The target is an aminotransferase class-III family protein from Mycobacterium, possibly a single domain of it.

Target sequence: MIEADGLIARAAEYGRYLRARLDELAAEFPGLVLDVRGRGLMCAFSLPTTTDRDELIRRLWQRRVIVLPSGSDSVRFRPALTVSRAEIDEAAEAVRHAVEDLA

Starting nanobody, numbered sequentially along the chain: QVQLVESGGGLVRTGGSLRLSCAASGSTSNIIAIKWYRQAPGLQREWIATIRTKYGPAYASSVEGRFTGSRENEETVYLYLNNLEPEDTAVYYCEVAFRGSRERYWGQGTQVTVSS

Every structure and binding outcome here comes from prediction, and nothing has been measured.

Step 1. In the binder, R52 contacts target L32, A103 and the L102 backbone and forms a salt bridge with target D52, while R102 pairs with target E93 and lies against R96. What does R52V + R102M do?

Result: The pair is predicted to destabilize the complex greatly, leaving no reliable pose. Losing both salt bridges is a plausible cause.

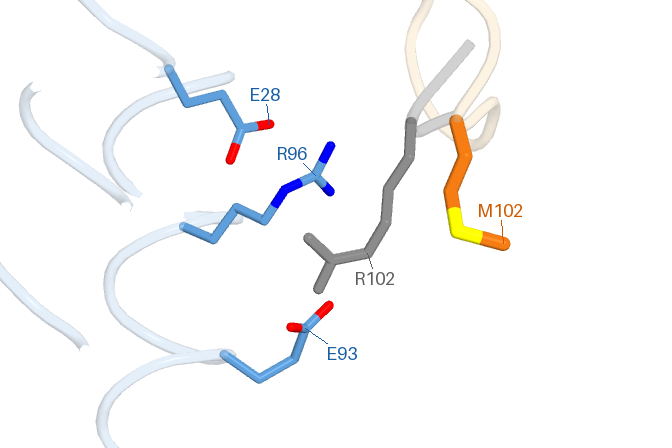
R102M overlaid on the parent's pose near target E28, E93 and R96, with the old side chain gray, the new one orange and target residues blue. Each close-up shows one of several predicted models, with close polar atoms joined by dashes; the text follows the consensus of the predictions, so the two can differ.

Step 2. Binder A33, in CDR1, rests against target A103, as does R52 in CDR2. How does A33F + R52G fare?

Result: Severe destabilization is predicted, with no dependable binding mode. Glycine strips away the arginine's contacts and phenylalanine may crowd A103, but their effects cannot be separated.

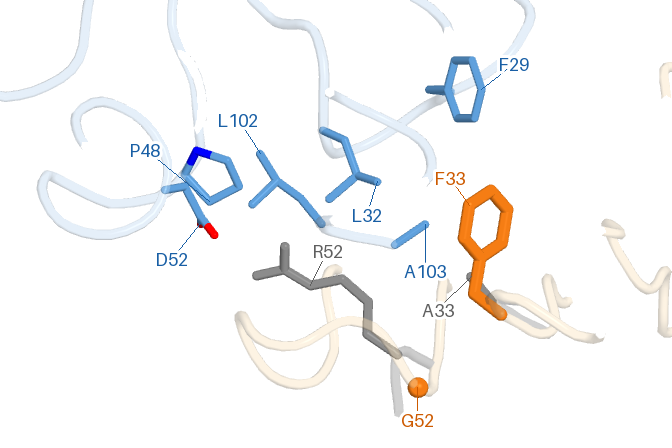
A33F + R52G overlaid on the parent's pose, with target L32, D52, L102 and A103.

Step 3. Binder A58 touches target G31, and binder G100 hydrogen-bonds through its backbone to target E100. What follows from A58I + G100A?

Result: Predicted stability is essentially unchanged. A100 keeps the backbone bond and I58 adds target L32, but binder K35, T50 and R52 lose contacts with target P30 or L32, perhaps cancelling the gain.

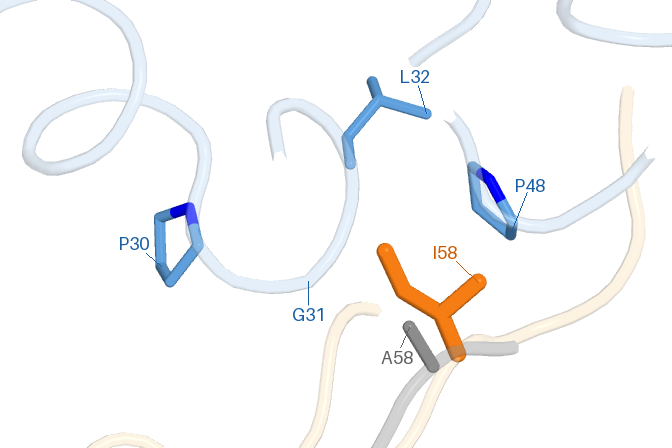
A58I beside target P30, G31, L32 and P48.

Step 4. Binder K35 hydrogen-bonds to the target's E28 backbone and touches P30, while binder T53 only grazes A103. What is the effect of K35F + T53S?

Result: These edits are predicted to stabilize the complex, and this design becomes the parent. F35 lies against target F29 and P30, binder R104 picks up the bond to the E28 backbone, and T50 reaches target L32. S53 still only grazes A103. An aromatic ring probably suits this nonpolar patch, though neither edit is tested alone.

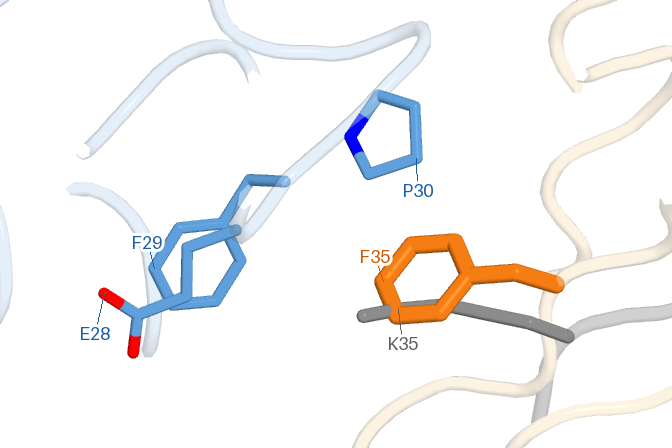
K35F beside target E28, F29 and P30.

Step 5. In CDR3, R102 pairs with target E93, and R104 engages both the charge and the backbone of target E28. What happens with R102Y + R104Q?

Result: The complex is predicted to be strongly destabilized. Y102 lies against target A27 and E28, Q104 holds no lasting contact, and binder T50 loses its bond to P30. Without the salt bridges, CDR3 seems to lose its register on the acidic helices.

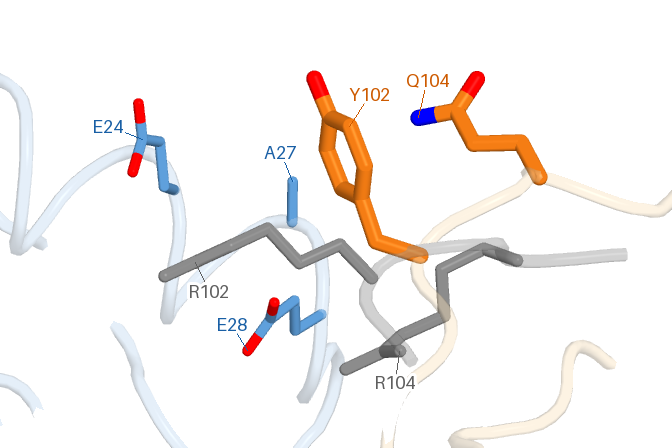
R102Y + R104Q near target E24, A27 and E28, with the old binder overlaid on the new pose.

Step 6. Binder T50 hydrogen-bonds to the target's P30 backbone and touches L32. What does T50F do?

Result: This edit is predicted to destabilize the complex. F50 contacts target L32 and A103 but cannot make the hydrogen bond, while R52 loses L32 and R104 loses its salt bridge. A small polar side chain appears to fit better here.

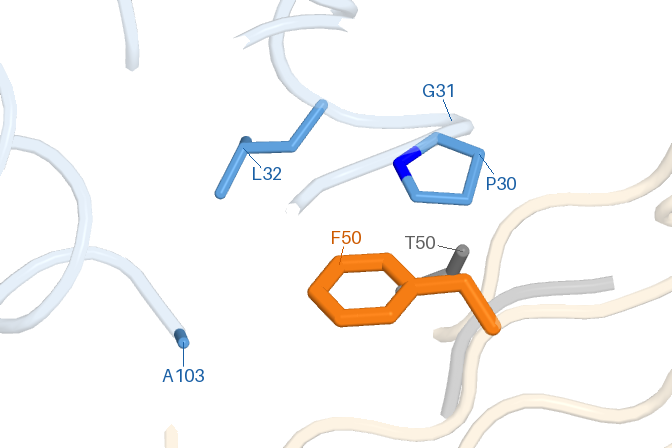
T50F among target P30, G31, L32 and A103.

Step 7. Binder A58 still touches only target G31. How does A58L compare?

Result: No real change in stability is predicted. L58 extends to target L32 and P48, but binder T50 and R52 lose L32, and R99 loses a bond to the target's E100 backbone. As with isoleucine, the added bulk seems merely to trade contacts.

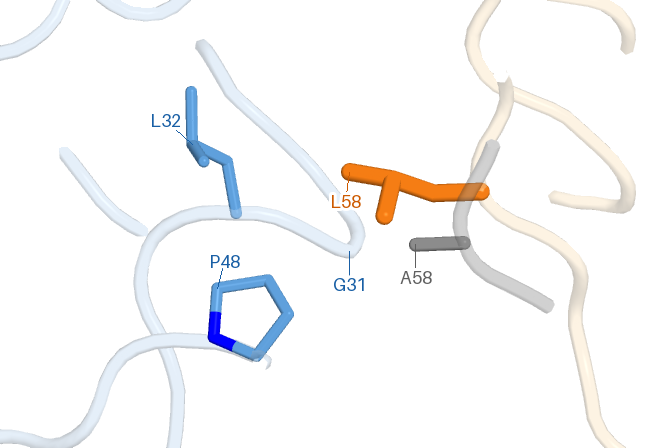
A58L beside target G31, L32 and P48.

Step 8. Binder R52 pairs with target D52, and the backbone of binder G100 bonds to target E100. What comes of R52D + G100A?

Result: The prediction is a sharp destabilization, with no trustworthy pose. G100A was tolerated in step 3, so suspicion falls on the new aspartate, which would face the like charge of target D52.

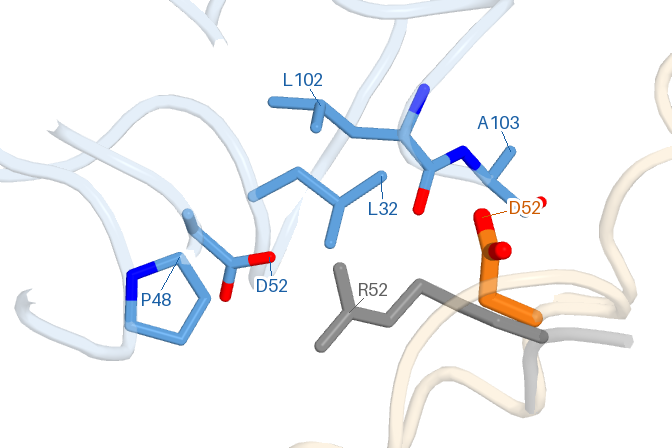
R52D overlaid on the parent's pose, with target L32, P48, D52, L102 and A103.

Step 9. In the parent, binder I32 sits against target E100 and A103. What does I32V change?

Result: The complex is predicted to be about as stable as before. The shorter valine only brushes those residues, suggesting that isoleucine's contacts contribute little.

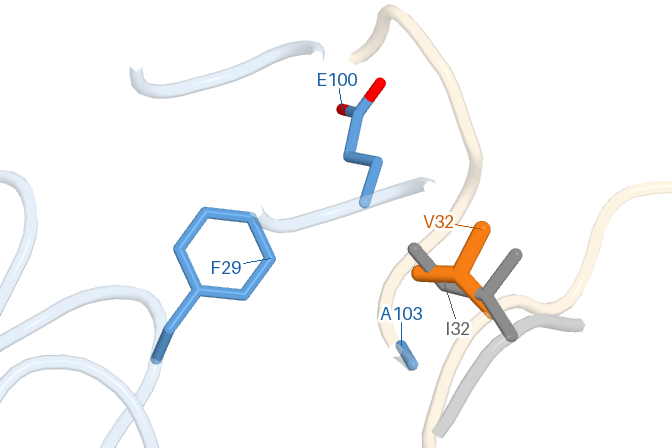
I32V near target F29, E100 and A103.

Step 10. Binder I32 contacts target E100 and A103, and A58 contacts target G31. How does I32F + A58Q fare?

Result: Together they are predicted to stabilize the complex, giving a new parent. F32 adds target F29 and L32, Q58 adds P48, and binder K54 and Y55 gain backbone bonds to A103. The ring may fill a nonpolar hollow that isoleucine cannot span, although glutamine may share the credit.

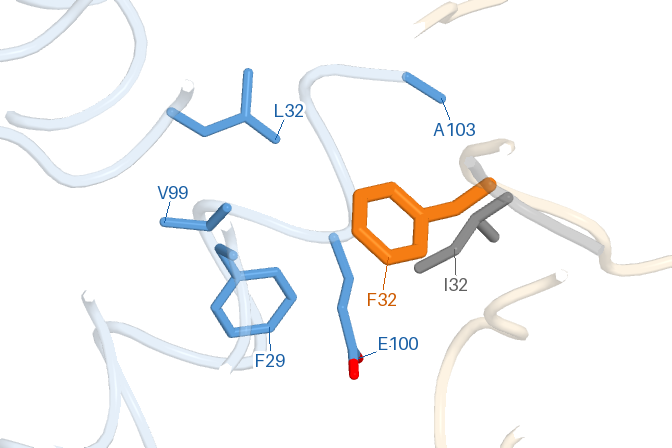
I32F among target F29, L32, V99, E100 and A103.

Step 11. Binder F35 covers target F29 and P30, and R104 holds target E28. What is the effect of F35L + R104V?

Result: A large destabilization is predicted, and no convincing pose emerges. Leucine offers less flat surface and valine has no charge, so adjacent anchors may weaken together.

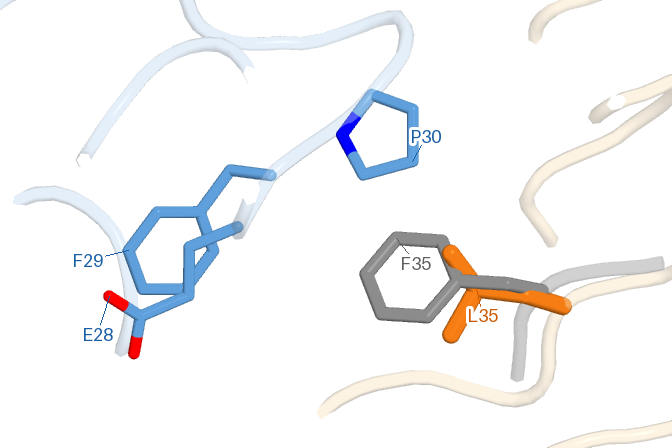
F35L overlaid on the parent's pose, with target E28, F29 and P30.

Step 12. Binder T50 and R104 hydrogen-bond to the target backbone at P30 and E28, respectively, and R104 also pairs with E28's charge. What does T50L + R104I do?

Result: The edits are predicted to destabilize the complex severely, with no settled pose. Neither new side chain can hydrogen-bond, which probably matters against exposed backbone.

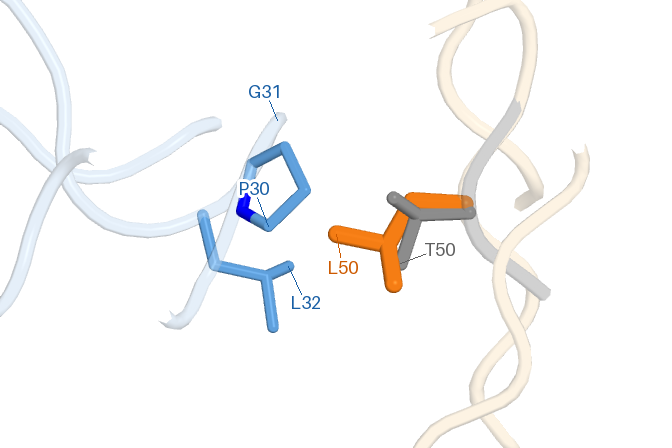
T50L overlaid on the parent's pose, with target P30, G31 and L32.

Step 13. Binder R52 engages target L32, D52, L102 and A103, whereas binder S101 just brushes E100. What follows from R52V + S101F?

Result: The complex is predicted to be destabilized. V52 keeps L32 and A103 but loses the salt bridge and the bond to L102, and binder Y55 loses its bond to A103. F101 remains peripheral, so the missing arginine is the likelier cause.

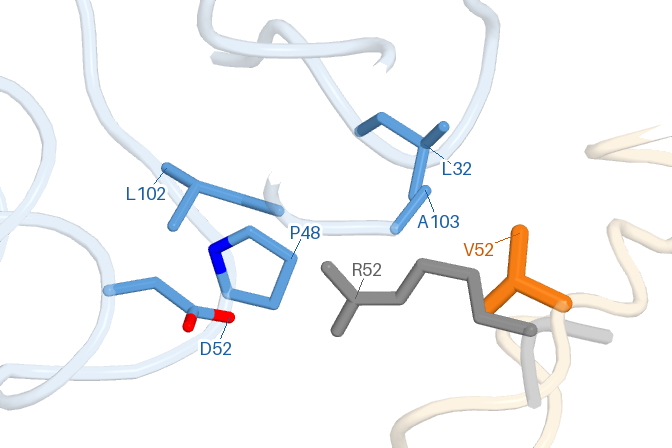
R52V among target L32, P48, D52, L102 and A103.

Step 14. Binder F35 rests on target F29 and P30, and R102 pairs with E93 beside target R96. How does F35N + R102E compare?

Result: Predicted stability falls steeply. N35 makes no persistent contact, E102 ends up near the like-charged target E28, and binder T50 loses its hold on P30 and L32. Lost packing and charge repulsion probably both contribute.

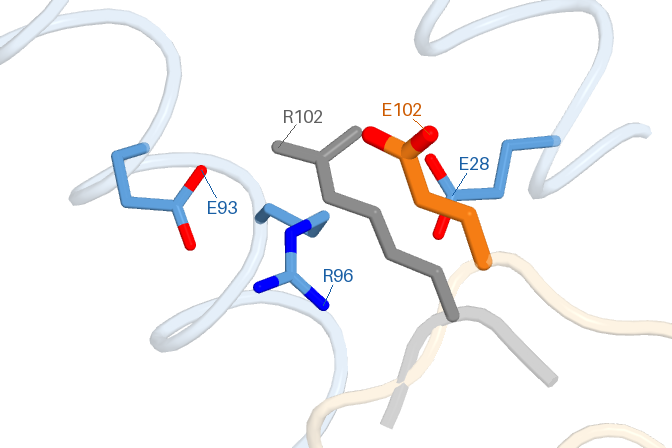
R102E near target E28, E93 and R96.

Step 15. Binder Y55 touches target L102 and A103 and bonds backbone to backbone with A103, while Q58 touches G31 and P48. What happens with Y55P + Q58D?

Result: This pair is predicted to destabilize the complex heavily, and its pose is uncertain. Proline lacks a backbone NH and may distort CDR2, while aspartate brings charge to a nonpolar patch.

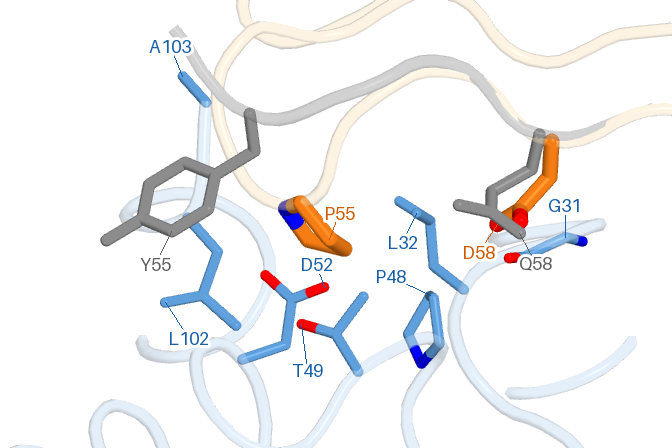
Y55P + Q58D overlaid on the parent's pose, with target G31, L32, P48, D52, L102 and A103.

Step 16. Binder S53 makes only glancing contact with target A103. What does S53A do?

Result: Stability is predicted to stay about level. A53 is equally peripheral, so the hydroxyl seems dispensable.

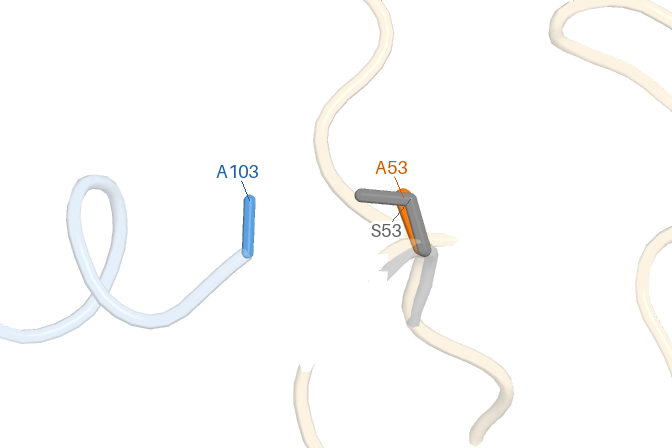
S53A beside target A103.

Step 17. Binder R99 lies along target E100 and bonds to its backbone, while R102 pairs with E93 and touches R96. What comes of R99S + R102Y?

Result: Destabilization is predicted. S99 hardly reaches E100, and binder Y55 loses its bond to A103. Y102 keeps R96 and hydrogen-bonds to E93, but a neutral bond may not replace a salt bridge.

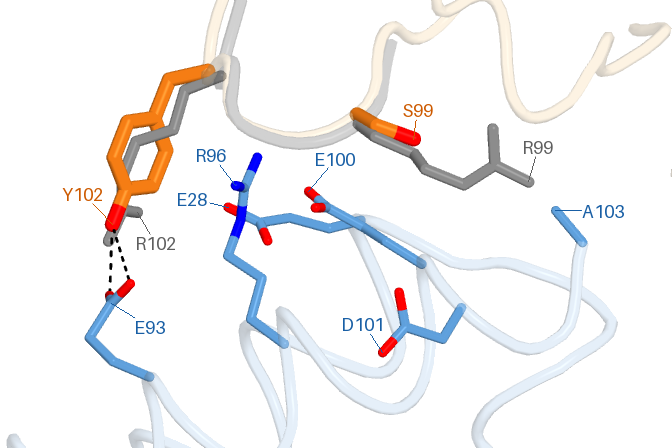
R99S + R102Y near target E93, R96, E100 and D101.

Step 18. Binder Y55 contacts target L102 and A103, with a backbone bond to the latter. How does Y55G fare?

Result: The edit is predicted to stabilize the complex and is carried into the parent. G55 has no stable target contact and binder F32 loses L32, but S53 gains a backbone bond to A103 and K54 bonds to the target's D101 backbone, despite nearing the positive target R59. Glycine's flexibility probably lets CDR2 settle against the target's C-terminal end.

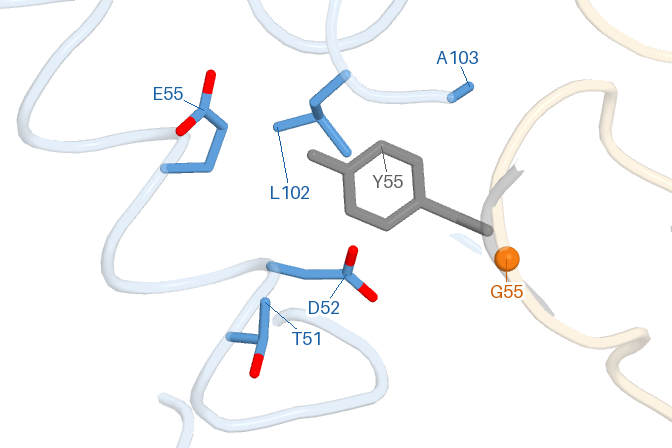
Y55G near target D52, E55, L102 and A103.

Step 19. Binder R99 holds target E100 through packing and a hydrogen bond, and S101 skims the same residue. What is the effect of R99Y + S101I?

Result: The complex is predicted to be greatly destabilized, and the pose shifts. Y99 bonds to the target's A103 backbone instead, I101 has no lasting contact, and binder R52 and S53 lose their bonds to L102 and A103. Tyrosine may be competing with CDR2 for the chain end.

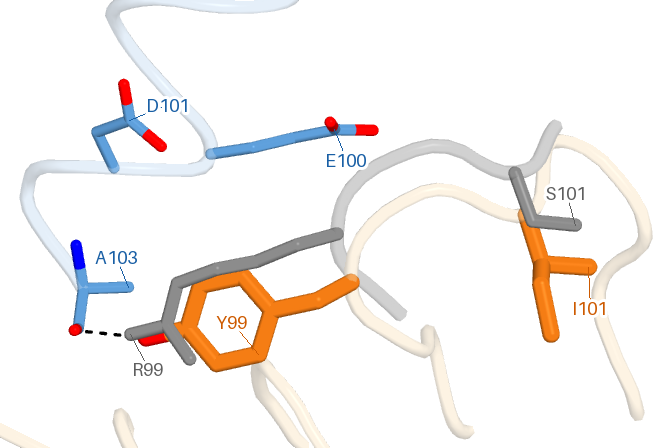
R99Y + S101I near target E100, D101 and A103.

The best design is that of step 18, carrying I32F + K35F + T53S + Y55G + A58Q. It has a confidently modelled interface and is predicted to form a far more stable complex than the starting nanobody.

Final sequence: QVQLVESGGGLVRTGGSLRLSCAASGSTSNIFAIFWYRQAPGLQREWIATIRSKGGPQYASSVEGRFTGSRENEETVYLYLNNLEPEDTAVYYCEVAFRGSRERYWGQGTQVTVSS

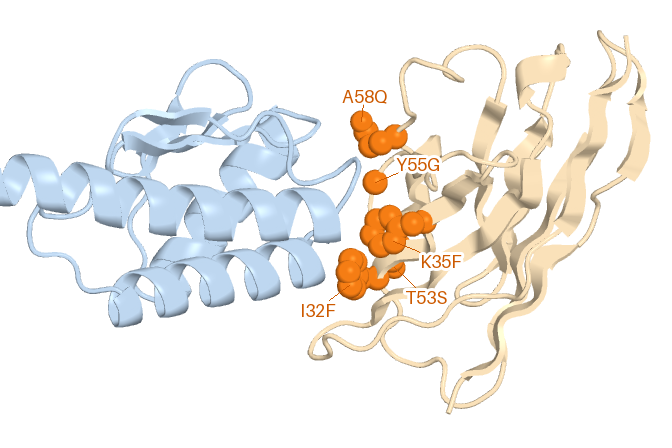
The whole final complex, with the target pale blue, the binder pale orange and side chains that differ from the start as orange spheres.

The predictions favor a binder that covers the target's F29 to L32 loop with phenylalanines at 32 and 35, supported by framework W47 and a small hydrogen-bonding T50. Around that patch they favor arginines: R52 for target D52 and the L102 backbone, R99 for E100, R102 for E93 and R104 for E28, although these were only ever replaced alongside other edits. In CDR2, glycine at 55 is favored, apparently helping S53 and K54 bond to the target's C-terminal backbone. Position 53 accepts serine or alanine, and 58 accepts several uncharged side chains. The predictions argue against bulk at 50, removing the arginines, placing acids near target D52 or E28, and pairing proline at 55 with aspartate at 58.